# Mutating a nanobody against a SET domain-containing protein

The target was a SET domain-containing protein from Bacteroidota.

Target sequence: MLSLPHLYVAPSDLGGRGVFTARSIPPETIIELAPVILLSAEDRVIIHETHLHDYYFQWDGNRAAIALGLGSIYNHANQANAAFKLDYEFKQIRFAAVCEISAGSEITVDYRLGAPDMKLWFTDES

Starting nanobody, numbered sequentially along the chain: QVQLQESGGGLVQPGGSLRLSCAASGTISNIDVAGWYRQAPGKERELVASIGLRPGTLYAESVEGRFTISRDNVKNTLYLQMNSLKPEDTAMYYCRDYRSNSWGQGTQVTVSS

All structures and binding effects here were computed, and none was measured.

1. The first variant was N30Y+D32R+R54K. In the binder's CDR1, Asn30 had no steady partner and Asp32 formed a salt bridge with target Arg112. In CDR2, Arg54 hydrogen-bonded to the target backbone and lay against target Tyr55, Phe57 and Tyr111. In summary, the prediction was a large setback from the starting baseline. No reliable pose emerged, though placing arginine beside Arg112 may have turned attraction into repulsion.

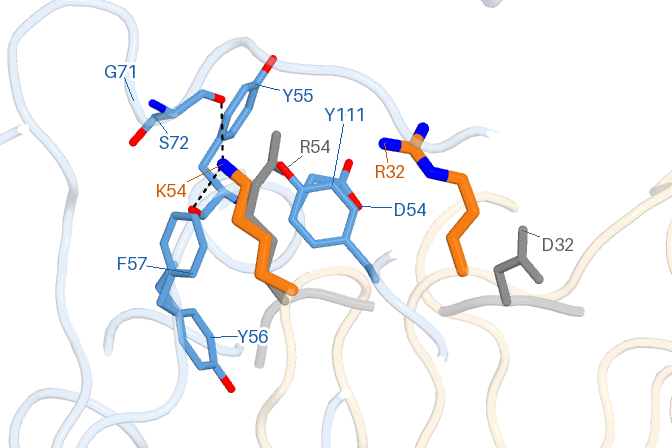
R54K and D32R near target Tyr55, Phe57 and Tyr111, with old side chains gray, new ones orange and target residues blue. Here and below, any dashes link polar atoms that lie close in one sampled model; the text goes by what most predictions agree on, which may be fewer bonds.

2. S29G+R54K+P55S changed the contact-free Ser29 in CDR1, Arg54 again, and Pro55, which rested on target Tyr56 and bonded through its backbone to target Arg44. Predicted affinity appeared far higher than the baseline's, and this variant became the baseline. Ser55 kept proline's contacts, while Lys54 kept the aromatic packing and gained a backbone-to-backbone hydrogen bond with target Gln58. Removing proline may have let the loop settle, but no mutation was isolated.

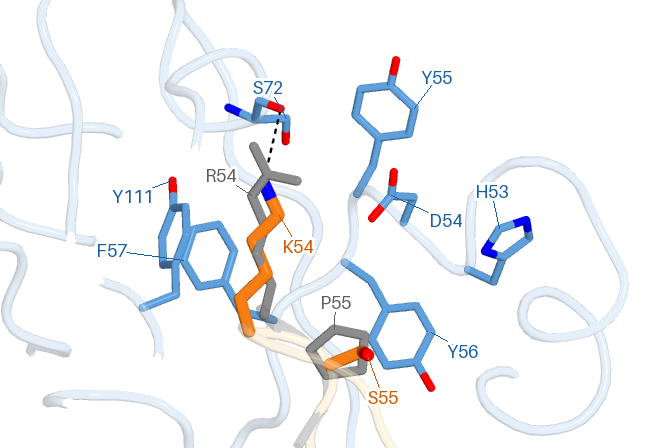
R54K and P55S near target Tyr55, Tyr56, Phe57 and Tyr111.

3. S50F replaced a CDR2 serine that hydrogen-bonded to target His48. In this variant, modelled binding was much weaker than in the baseline. Phe50 touched His48 without the hydrogen bond, and binder Tyr37 and Arg96 both lost target Glu49. The ring probably crowded a snug polar site.

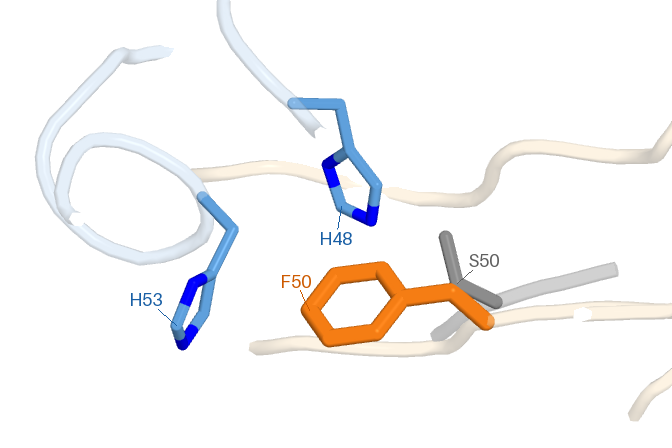
S50F beside target His48 and His53.

4. L53V+L58P+R99V altered CDR2's Leu53, which lay against target His76 and Arg112, and Leu58, which covered target Arg44, Val45 and His48. It also replaced CDR3's Arg99, salt-bridged to target Asp54. Carrying these mutations, the binder was severely impaired in predicted binding relative to the baseline. It could not be placed confidently, so lost packing, backbone strain and lost charge pairing all remained possible causes.

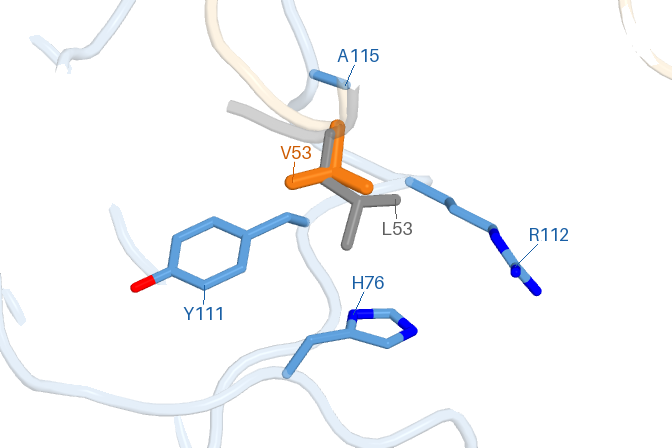
L53V laid onto the baseline pose, near target His76, Tyr111 and Arg112.

5. K54D+T57I+Y98D changed Lys54 in its aromatic surroundings, Thr57, whose backbone bonded to target Arg44, and CDR3's Tyr98, which hydrogen-bonded to target His48 and contacted target His53. Judged against the baseline, the predicted hold was far looser. There was no dependable pose, but short, charged aspartates seemed poor substitutes for side chains that lay along rings.

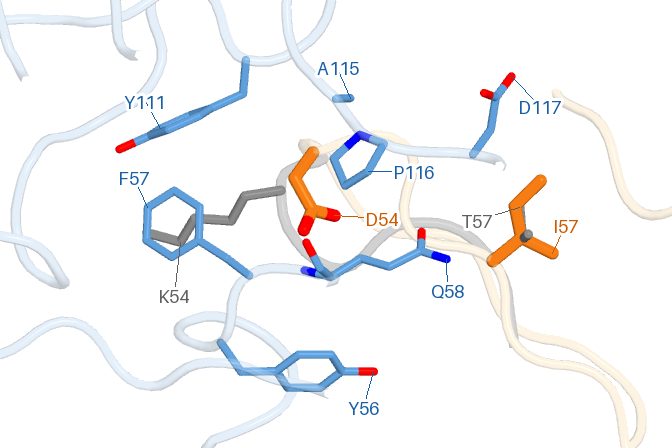
K54D and T57I laid onto the baseline pose, near target Phe57, Gln58 and Tyr111.

6. L53I+Y98H+R99E revisited Leu53, Tyr98 and Arg99, whose target partners included His76, His48 and Asp54, respectively. Introduced together, the mutations were a major setback for computed binding. The pose shifted, His98 lacked tyrosine's hydrogen bond, and Glu99 sat near the like-charged target Asp54. Repulsion plausibly contributed.

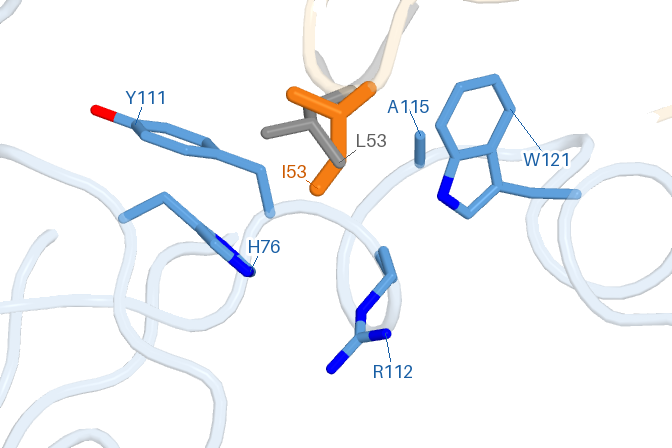
L53I near target His76, Tyr111 and Arg112.

7. N30Y+L58Y+R99K changed the unengaged Asn30, Leu58 on the target helix bearing Arg44 and His48, and Arg99 opposite target Asp54. The computed verdict was a large step back from the baseline. With no trustworthy pose, the contacts could not explain it.

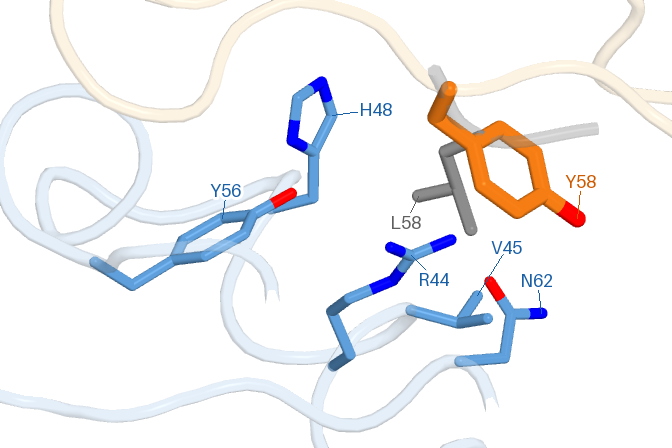
L58Y near target Arg44, Val45 and His48.

8. N30Y+G56Y+Y98S replaced Asn30 again, CDR2's Gly56, which only grazed target Arg44 and Gln58, and Tyr98 on the target's His48 and His53. Modelled affinity seemed far lower than the baseline's. No convincing complex formed; added bulk in CDR2 or the missing ring at 98 could have been responsible.

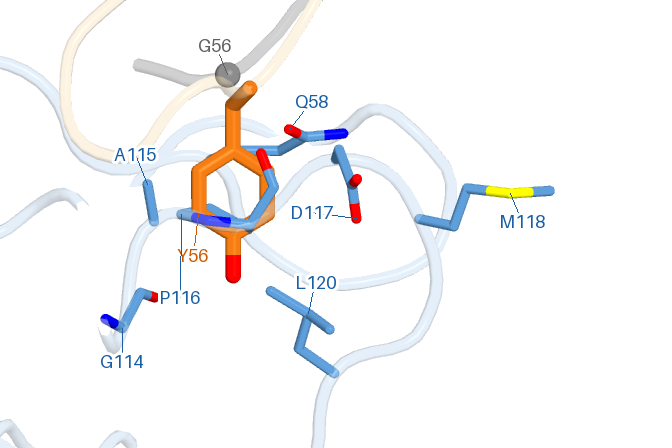
G56Y laid onto the baseline pose, near target Gln58, Pro116 and Asp117.

9. L53I alone moved the branch point of the side chain lying against target His76 and Arg112. In this variant, predicted binding was about as strong as in the baseline, which was retained. Ile53 kept His76 and exchanged Arg112 for target Tyr111. This tolerance suggested that variant 6 had suffered mainly from its CDR3 mutations.

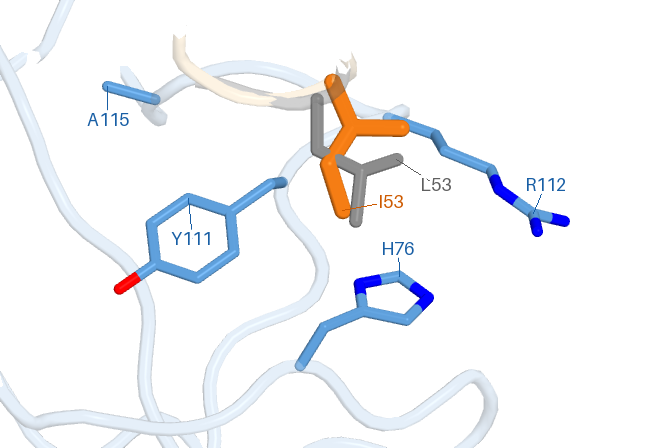
L53I beside target His76, Tyr111, Arg112 and Ala115.

10. V33N+K54R+S100G changed CDR1's Val33, which brushed target His53 and Asp54, Lys54 among the target's aromatic rings, and CDR3's contact-free Ser100. With these mutations, the binder was improved in predicted binding and became the new baseline. Asn33 hydrogen-bonded to target Asp54, and Arg54 added hydrogen bonds to target Tyr111 and the Tyr55 backbone. Binder Arg96 and Arg99 lost their salt bridges, with Arg99 bonding instead to the backbone of target Leu14. The new hydrogen bonds may have outweighed those losses, though the credit could not be divided.

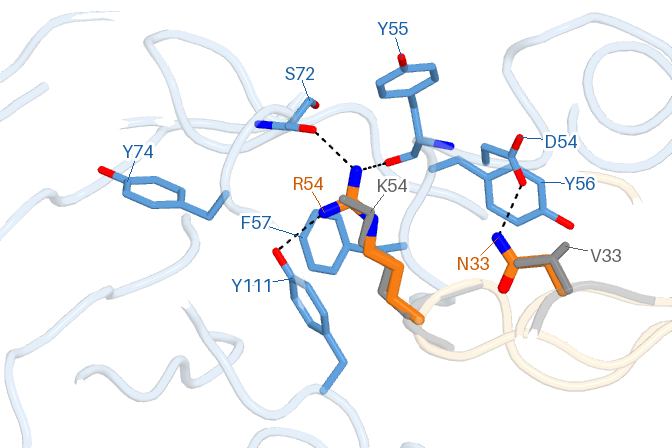
K54R and V33N near target Asp54, Tyr55, Ser72 and Tyr111.

11. L53N+Y98W+R99K replaced Leu53 on target His76 and Arg112, Tyr98 on target His48 and His53, and Arg99 at target Leu14. Set against the baseline, the modelled grip was much looser. Asn53 left His76, Trp98 kept the packing but not the hydrogen bond, and Lys99 found no steady partner. Binder Asp32 also lost its salt bridge. Any of these losses might have mattered.

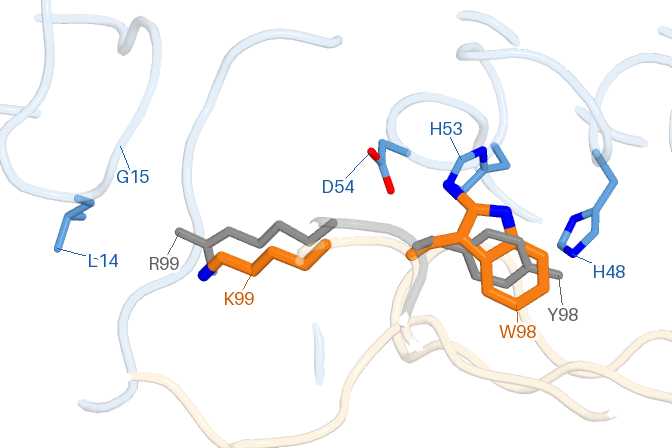
Y98W and R99K near target Leu14, His48 and His53.

12. Y98K changed only the tyrosine that bonded to target His48 and leaned on target His53. Introduced into the baseline, it was a setback for predicted binding. Lys98 still touched both histidines, bonded to the His48 backbone and formed a salt bridge with target Glu49. However, the pose shifted, and binder Asp32 and Arg99 lost their polar links. The new charge pair apparently could not replace the fit of the phenol ring.

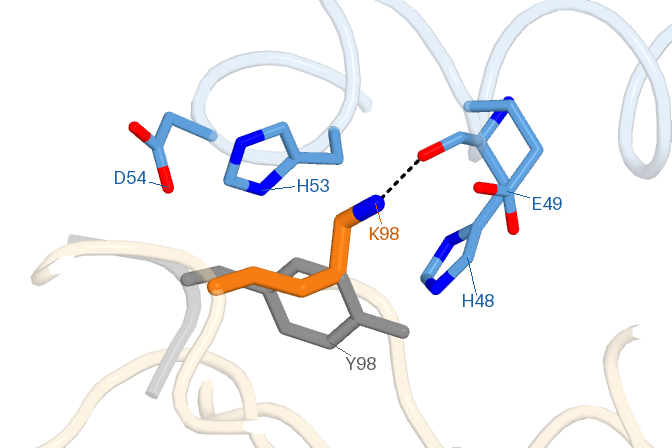
Y98K near target His48, Glu49 and His53.

13. L58W enlarged the leucine seated on target Arg44, Val45 and His48. In sum, the prediction was a large loss against the baseline. Trp58 kept Arg44 and Val45 but lost His48, and binder Arg99 released target Leu14. The indole probably fitted this helical surface less well than leucine.

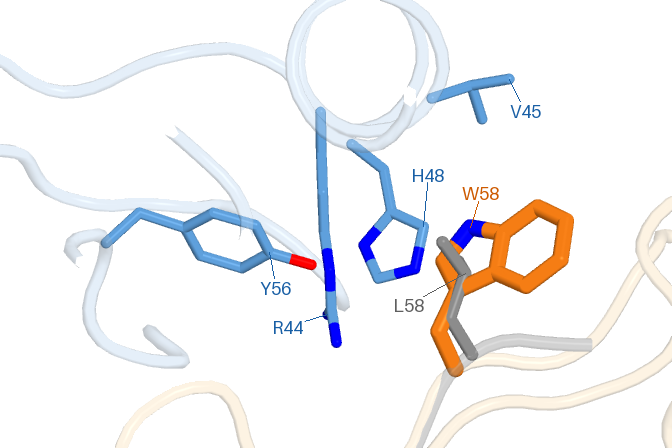
L58W beside target Arg44, Val45 and His48.

14. S50I+L53D+S55R changed three CDR2 residues: Ser50, bonded to target His48; Leu53, against target His76 and Arg112; and Ser55, at target Arg44 and Tyr56. Computed affinity looked far lower than the baseline's. The pose was too uncertain to read, although isoleucine, like phenylalanine earlier, could not supply serine's hydroxyl at 50.

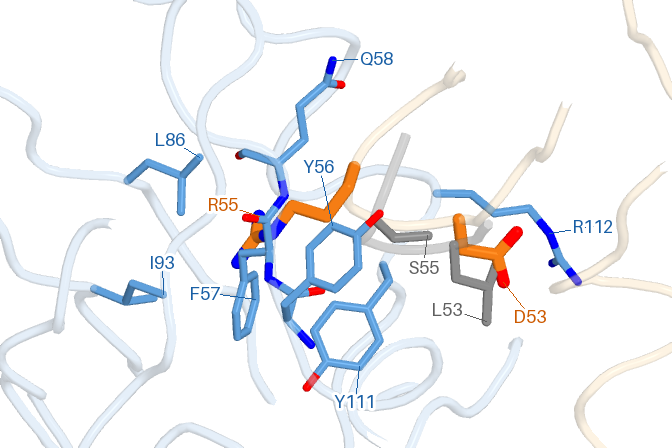
S55R and L53D laid onto the baseline pose, near target Tyr56, Tyr111 and Arg112.

15. L53F+R54L+T57Q altered Leu53 on target His76 and Arg112, Arg54 with its bonds to target Tyr55, Ser72 and Tyr111, and Thr57 at target Arg44. Here the predicted association was much weaker than in the baseline. Phe53 additionally reached target Met118 and Gln57 kept the backbone bond, but Leu54 lost arginine's side-chain hydrogen bonds and its packing against Tyr55 and Ser72. That loss was a plausible cause, though not tested alone.

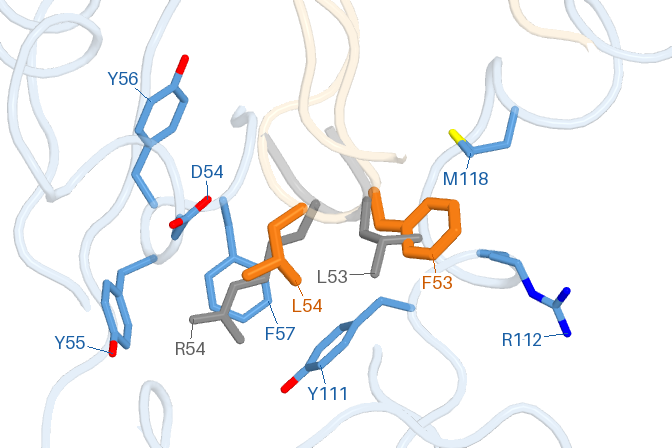
R54L and L53F near target Tyr55, Phe57, Tyr111 and Met118.

16. S55Q lengthened the serine that rested on target Tyr56 and bonded through its backbone to target Arg44. Carrying S55Q, the binder was improved in predicted binding and became the baseline. Gln55 kept both contacts and hydrogen-bonded to the backbone of target His53. Binder Asn33 switched from target Asp54 to that same backbone, while Asp32 lost its salt bridge. Glutamine's longer polar reach likely explained the gain.

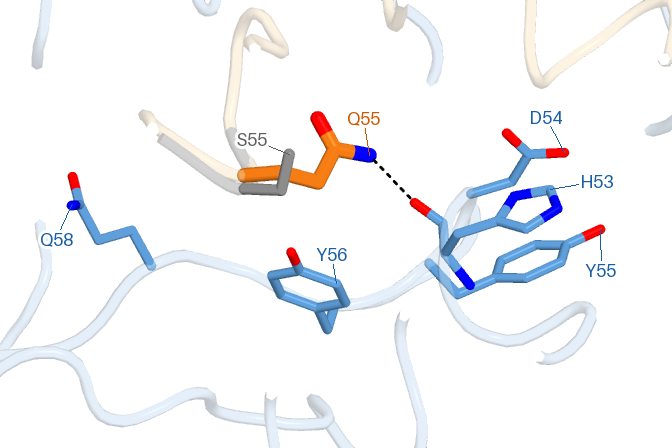
S55Q near target His53, Asp54 and Tyr56.

The best design was variant 16, which differed from the start by S29G+V33N+P55Q+S100G. It was predicted to bind far better than the start, with a confidently modelled interface.

Final sequence: QVQLQESGGGLVQPGGSLRLSCAASGTIGNIDNAGWYRQAPGKERELVASIGLRQGTLYAESVEGRFTISRDNVKNTLYLQMNSLKPEDTAMYYCRDYRGNSWGQGTQVTVSS

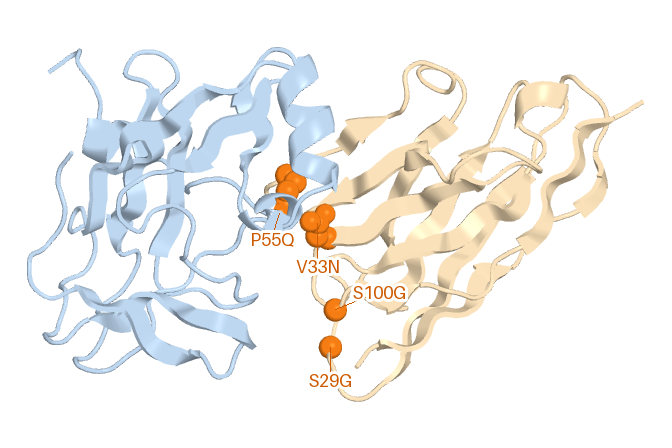
The final complex, with the target pale blue, the binder pale orange and side chains that differ from the start as orange spheres.

For this target, the predictions favored an interface centered on CDR2. Binder position 54 suited a long, positively charged side chain, arginine in the best design, that could lie among target Tyr55, Phe57 and Tyr111 while bonding to the backbone. Position 53 accepted leucine or isoleucine against target His76. Glutamine at 55 reached the target's His53 backbone, as did asparagine at 33, although the latter's benefit was never isolated.

Around target His48, the predictions favored a small hydrogen-bonding serine at 50, leucine at 58 and tyrosine at 98. Framework Leu47 added packing there, and binder Tyr37 and Arg96 engaged target Glu49, but these three were never varied. The clearest things to avoid were bulky rings such as phenylalanine at 50 or tryptophan at 58, and replacement of Tyr98. Acidic residues at 53, 54, 98 or 99 also fared badly, though only tested in combinations. Salt bridges alone were a poor guide, since two improved variants each gave up at least one and a weaker variant gained new ones.